The target is holo-[acyl-carrier-protein] synthase from Marinimicrobia bacterium.

Target sequence: MIVNEFFIGCDIEDISRFRNKIDGKSNKFLNKIFTKEEQAYCNSKSDPAIHYAGKFCAKEAVVKAIKSSDKNSSVTINQIEIRSSKSGEPVVNFKINIIGICKVSISHTIGHAISMALFFKG

Starting minibinder sequence: GWIDLDADGLSPEEMKAAARDALEDLQDQARRRLGRELSPANVADVRAAIATGDARRILRAFARLGRREGFNVIGEQDDPTYVILVDQ

Predicted complex (target, then binder):
């Protein structure tokens, strides 16, 4: 693969907003944004809100990186899936036809999740 | 950055309250994340819909505002729930 340039996106999200959605037990928001596999992963964790916020943040960062490479892109976060590798690293999966490779890193504090994405346009 | 609005199970007064909160949140997020105000005409359109208490009119007005402001809107027409993505 020959890489000529890459594009960056980042996002920060308030974890408490996701905690309120989970505590309200409304699944409509979660179902519009997250795949069933993403929800199963998050719900398996001791504090699901942190992981929902992390995946949302990663999806936003990926979309921003793609849109930085193509301002006319119609990609939205519900078309991005953040899966885990066997070693636990986040892996970006596109539900639509996007040519390229995207890498993400996710971190959090007690109150906020943050993610950075690098998009290598194909 | 998002807001959502779900009309299921809400009385007209509950819908008005939820919609007012959603609009205020959306305005705050536009300021903080985008560094701008929403168009006064678009905000007025939503406020007029909120005053009716009619869930369908309110949801349609939010979807219309989201589209006019260049945000992505997740939800089909006449869907009882919408998600508006501010950072898009």

All structures here were modeled, and every effect on binding is a prediction drawn from them, not a measurement.

## Trial 1: position 6

Swapping D to T at position 6, in the binder's first strand, was predicted to diminish binding sharply. D6 had no consistent contact with the target in the starting design, and the variant could not be placed on the target reliably. The swap removed a negative charge, but no lost contact accounted for the result.

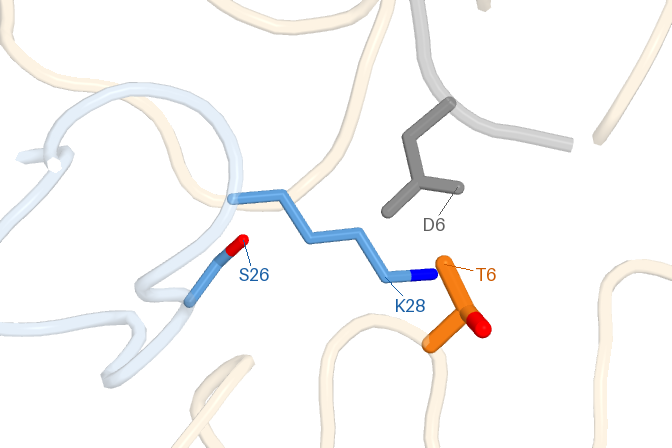
D to T at binder position 6, laid onto the earlier pose near target S26 and K28, with the old side chain in gray, the new one in orange and target residues in blue. Each close-up shows one of several predicted models, with close polar atoms joined by dashes; only those that persist from model to model count as bonds in the text.

## Trial 2: position 79

With D to E at position 79, in a binder loop, predicted affinity was much lower. D79 had not engaged the target consistently, and the E79 variant had no dependable pose. The swap kept the charge and added only a methylene group, so the size of the effect was unexplained.

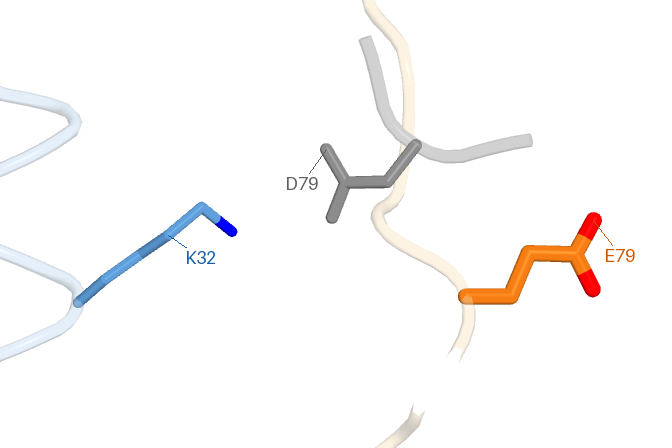
D to E at binder position 79, laid onto the earlier pose near target K32.

## Trial 3: position 1

G to N at position 1, the start of the binder's first strand, was far inferior by the score. Neither residue held a lasting contact with the target, and the binder shifted. Adding a side chain may have disturbed how this end of the chain settled, though the contacts offered no evidence of that.

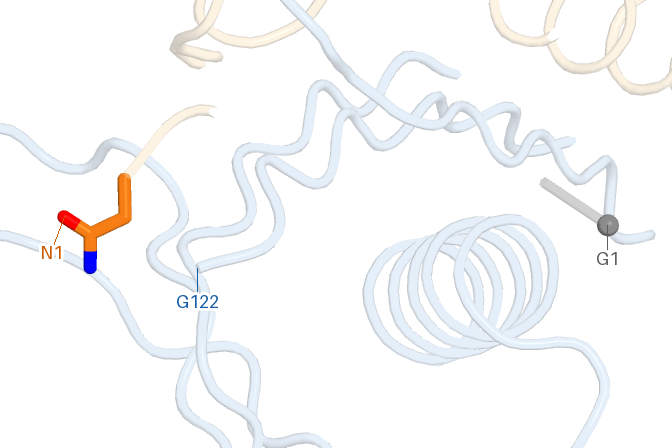
G to N at binder position 1 near target G122, with the old binder laid onto the new pose.

## Trial 4: position 8

The swap of D to W at loop position 8 was predicted to be harmful. D8 had no regular partner, whereas W8 lay against target V3 and F120 in a shifted pose. A large aromatic ring suits such nonpolar neighbors, but the new contacts evidently did not make up for the changed placement or the lost charge.

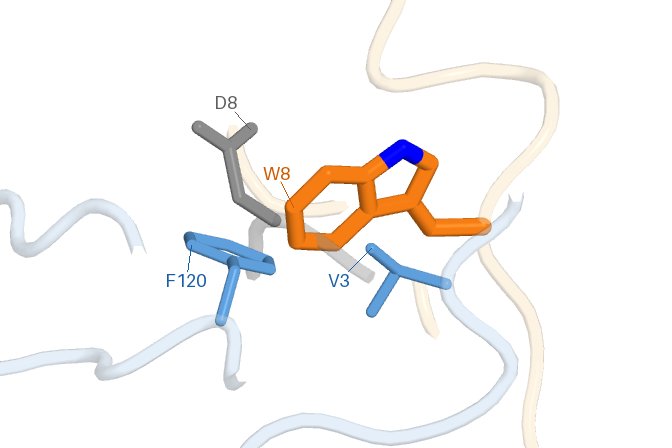
D to W at binder position 8 near target V3 and F120, with the old binder laid onto the new pose.

## Trial 5: position 79

Predicted affinity was far lower after D to S at position 79. The binder moved, and the small, neutral serine found no lasting partner, just as the aspartate had found none. Both lengthening and shrinking this loop residue had now fared poorly, for reasons the contacts did not reveal.

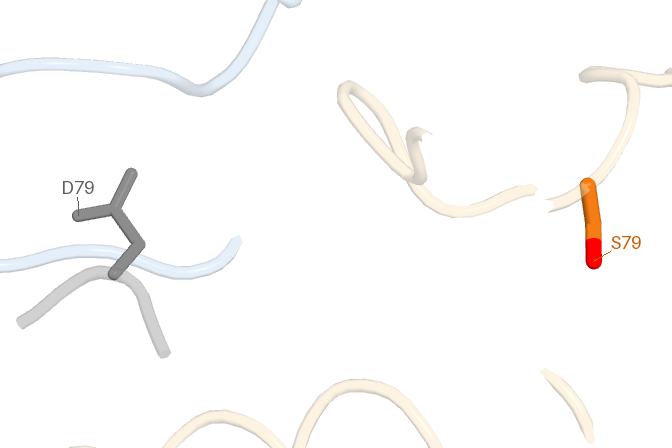
D to S at binder position 79, with the old binder laid onto the new pose and no target residue close enough to draw.

## Trial 6: position 87

D to E at position 87, in the binder's third strand, was predicted to diminish binding greatly. D87 had no stable contact, and the variant lacked a credible pose. In the earlier pose this position lay near target K64 but also the acidic D11, E13 and E60, so a longer acid may have met more repulsion.

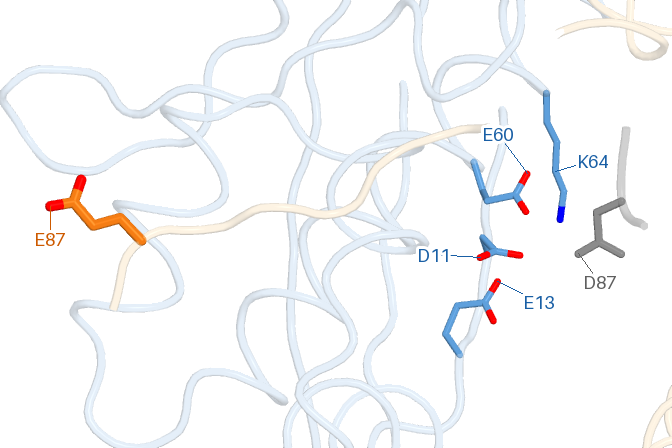
D to E at binder position 87, laid onto the earlier pose near target D11, E13, E60 and K64.

## Trial 7: position 2

Changing W to F at position 2, in the first strand, was predicted to be harmless, with no clear gain. The pose shifted, but neither aromatic residue touched the target consistently, so the trial said little about ring size. The starting sequence remained the working design.

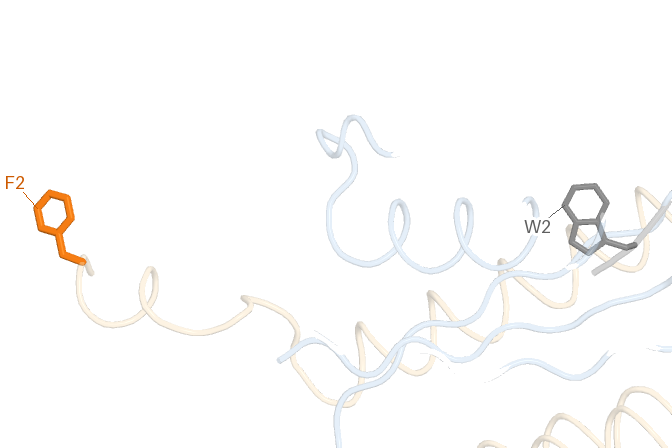
W to F at binder position 2, with the old binder laid onto the new pose and no target residue close enough to draw.

## Trial 8: position 72

N to Q at position 72, in the binder's second strand, was predicted to boost binding. N72 had lacked a regular partner, while Q72 hydrogen-bonded to target E60 and to the backbone of target I77. The pose shifted, and binder L85 came to rest against target F56.

Glutamine carries the same amide as asparagine on a longer arm, and that reach probably let it bridge the two target residues. The swap was carried forward into the working design.

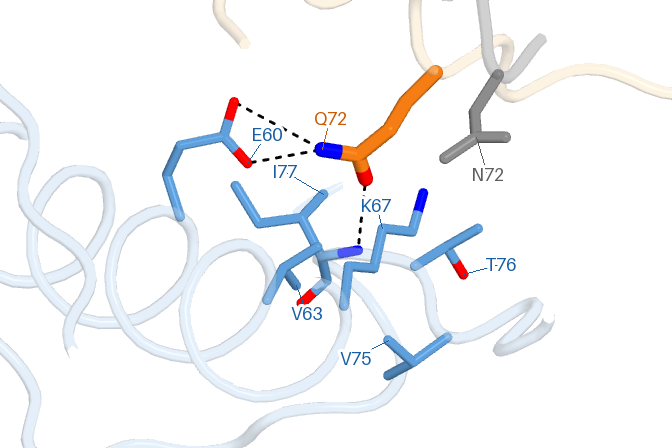
N to Q at binder position 72, with target E60, V63, K67, V75, T76 and I77.

## Trial 9: position 33

R to Y at position 33, in the binder's first helix, was predicted to be very harmful. R33 had formed salt bridges with target D11 and E13 and a hydrogen bond to the backbone of I12 between them. Y33 kept none of these. Binder Q72 also lost its bond to target E60, although binder D8 gained contact with target K28.

Arginine offers a positive charge and several hydrogen-bond donors to this acidic strand, a combination that tyrosine presumably could not replace.

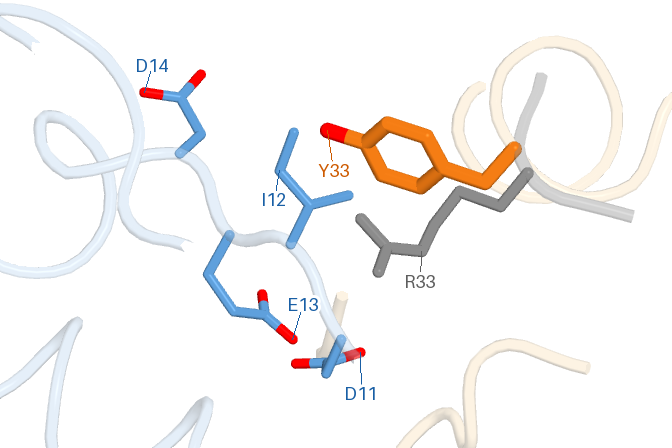
R to Y at binder position 33, with target D11, I12, E13 and D14.

## Trial 10: position 6

D to T at position 6, now made in the Q72 background, was inferior by the score. In the working design, D6 formed a salt bridge with target K28. T6 had no lasting contact, and the binder adopted a different pose. The neutral threonine could not pair with the lysine's charge, which may have loosened the original placement.

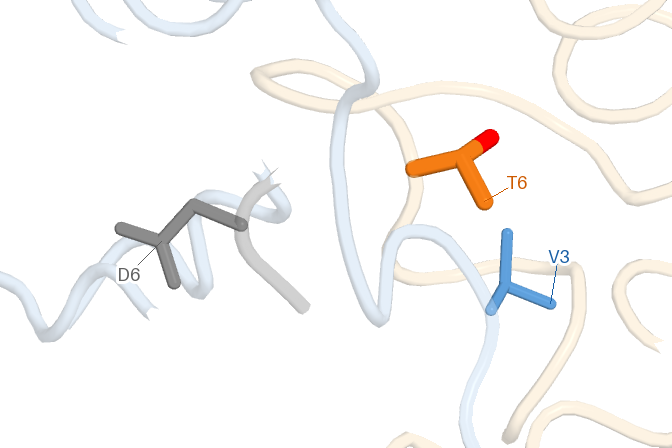
D to T at binder position 6 near target V3, with the old binder laid onto the new pose.

## Trial 11: position 8

Replacing D with L at position 8 was predicted to diminish binding severely. Binder D8 had also been paired with target K28 through a salt bridge, and with leucine no reliable pose emerged. Together with the earlier tryptophan result, this suggested that the loop position was better served by an acid than by a hydrophobic side chain.

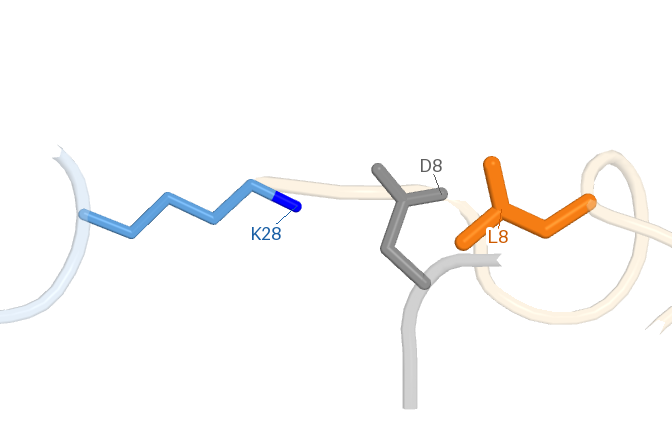
D to L at binder position 8, laid onto the earlier pose near target K28.

## Trial 12: position 33

For R to F at position 33, predicted affinity was much lower. The salt bridges to target D11 and E13 and the bond to the I12 backbone disappeared, and F33 formed nothing lasting in their place. Aromatic rings with and without a hydroxyl had both fared badly, pointing to arginine's charge and hydrogen bonding as what this site required.

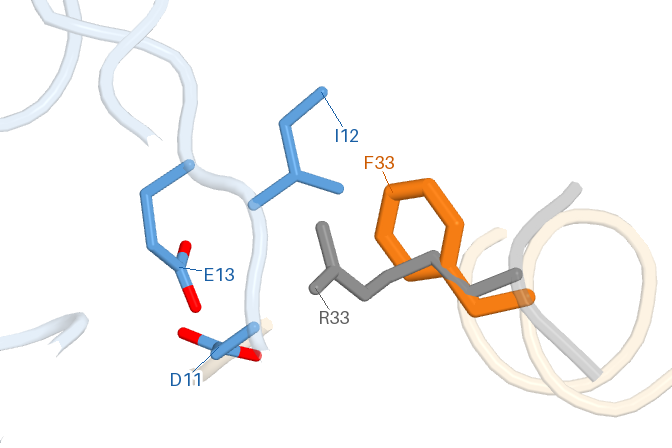
R to F at binder position 33, with target D11, I12 and E13.

## Trial 13: position 25

D to E at position 25, in the first helix, left predicted affinity essentially unchanged. D25 had a salt bridge with target R17, which E25 did not maintain. That pairing therefore appeared dispensable, perhaps because exposed salt bridges compete with water and often contribute little. The working design kept D25.

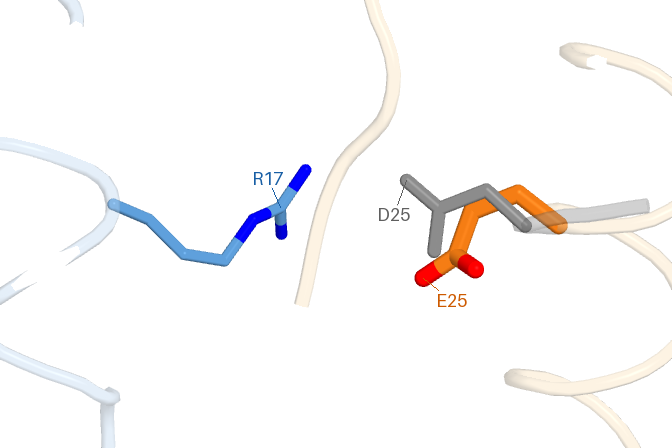
D to E at binder position 25, with target R17.

## Trial 14: position 6

The swap of D to E at position 6 proved far inferior by the score. Despite keeping the charge, E6 did not retain the salt bridge to target K28. The pose shifted, and binder Q72 lost its hydrogen bond to target E60. Since neither threonine nor glutamate could stand in, the position seemed to need both the charge and the short reach of aspartate.

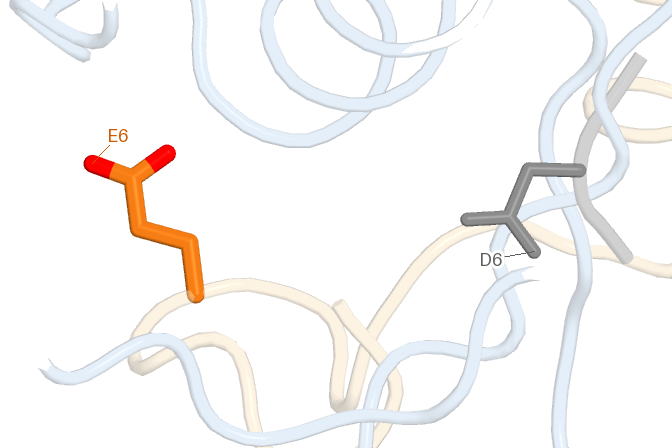
D to E at binder position 6, with the old binder laid onto the new pose and no target residue close enough to draw.

## Trial 15: position 87

Predicted affinity was higher with D to A at position 87. D87 had lain against target K64 and formed a salt bridge with it, but had also sat close to the like charges of target D11 and E13. A87 only grazed target E60.

Elsewhere, binder Q72 gained contact with target T76, binder I74 settled against target I77, and binder T81 hydrogen-bonded to target K28. Binder D4 and V83 lost contact with target F29, as did binder L85 with target F56.

Relief from repulsion probably outweighed the lost salt bridge, a reading consistent with the poor showing of glutamate here, although the rearranged contacts may also have contributed. A87 joined Q72 in the working design.

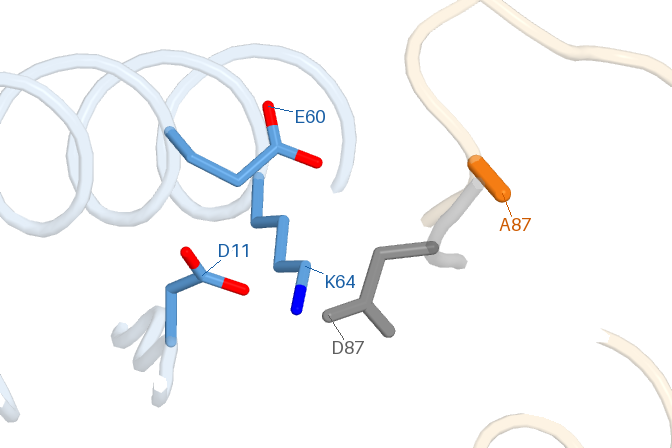
D to A at binder position 87, with target D11, E60 and K64.

## Trial 16: position 2

W to F at position 2, tested in the updated working design, was predicted to be neutral for binding. W2 now nestled among target R17, F18, K21, F29 and F56, with its backbone hydrogen-bonded to R17. F2 preserved all of these contacts. The site, formed by aromatic rings and long basic side chains, apparently accepted either ring size. W2 was retained.

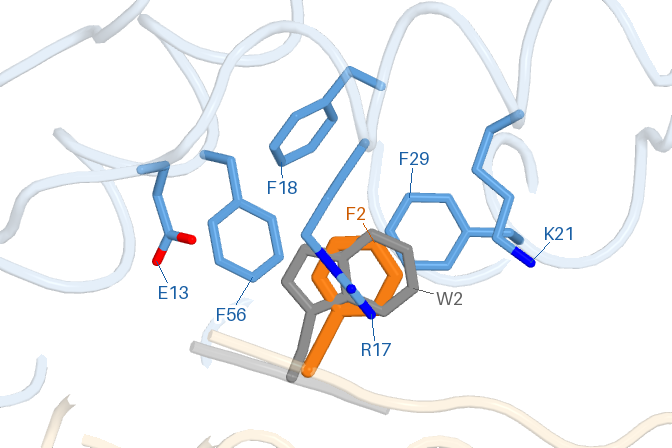
W to F at binder position 2, with target E13, R17, F18, K21, F29 and F56.

## Trial 17: position 4

D to E at position 4, in the first strand, was predicted to diminish binding. Both acids formed a salt bridge with target K21, so the visible losses lay elsewhere. Binder T81 lost its hydrogen bond to target K28, and binder Y82 and I84 lost contact with target F29 and K32, respectively. Fitting the longer side chain may have nudged the third strand and its preceding loop away from that surface.

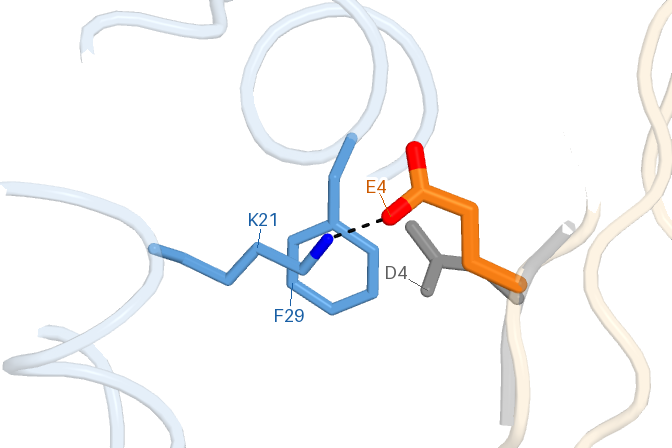
D to E at binder position 4, with target K21 and F29.

## Trial 18: position 79

Changing D to Q at position 79 was predicted to be harmful. D79 had only brushed target K28 and K32, and Q79 made no consistent contact. Binder D6 lost its contact and salt bridge with target K28, and binder T81 lost its bond to the same lysine. New contacts from binder D4 to target F29, D8 to target K28, and Q29 to target R17 did not compensate.

Charge alone could not explain this position, because glutamate had also fared poorly. Aspartate may instead have helped to shape the loop.

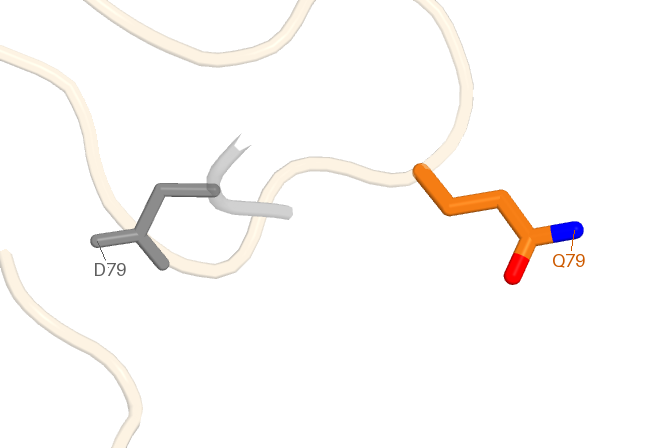
D to Q at binder position 79, with the old binder laid onto the new pose and no target residue close enough to draw.

## Trial 19: position 3

After I to F at position 3, in the first strand, predicted affinity was lower. I3 had made marginal contact with target R17, and F3 made none that lasted. Binder V86 gained contact with target E60, while binder D25 lost its salt bridge to target R17. That bridge had seemed dispensable in trial 13, so the contacts did not fully explain the decline. A β-branched isoleucine may simply have suited the strand better.

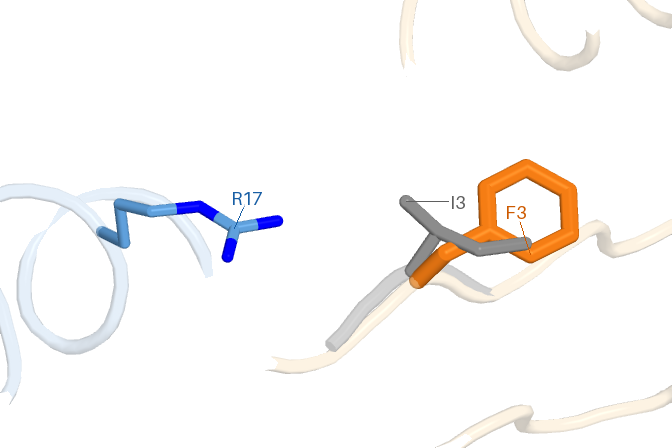
I to F at binder position 3, with target R17.

## The final design

The best design overall came from trial 15 and carried two swaps, N to Q at position 72 and D to A at position 87. It was far superior to the start by the score, and its interface was predicted with confidence.

Final sequence: GWIDLDADGLSPEEMKAAARDALEDLQDQARRRLGRELSPANVADVRAAIATGDARRILRAFARLGRREGFQVIGEQDDPTYVILVAQ

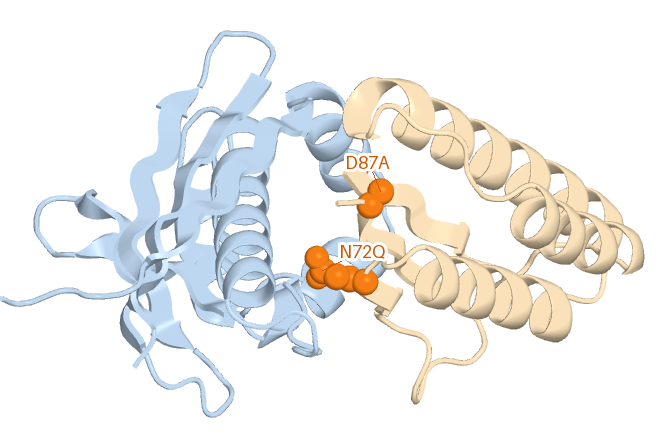
The whole final complex, with the target in pale blue, the binder in pale orange and the side chains that differ from the start as orange spheres.

## What this target wants from a binder

The predictions favored arginine at binder position 33, facing target D11 and E13 and the I12 backbone, and glutamine at 72, reaching target E60 and the I77 backbone. They favored short acids toward the target's lysines, with binder D4 at K21 and binder D6 and D8 at K28. At position 87, near the target's acidic strand, they preferred a small, neutral alanine, even at the cost of a salt bridge.

Either tryptophan or phenylalanine served at binder position 2, against target F18, F29 and F56. Further nonpolar contact came from binder I74, Y82, I84 and V86, spread across target F29, I33, F56 and I77. Binder T81 bonded to target K28, and binder Q88 rested against target K64. Positions 74, 81, 82, 84, 86 and 88 were never varied, so their preferences remained untested.

The predictions argued against aromatic rings at binder position 33, hydrophobic residues at 8, an acid at 87, and the replacements tried for G1, I3 and D79. They also warned against treating D to E as a safe swap: it was tolerated at position 25 but was predicted to diminish binding at 4, 6, 79 and 87.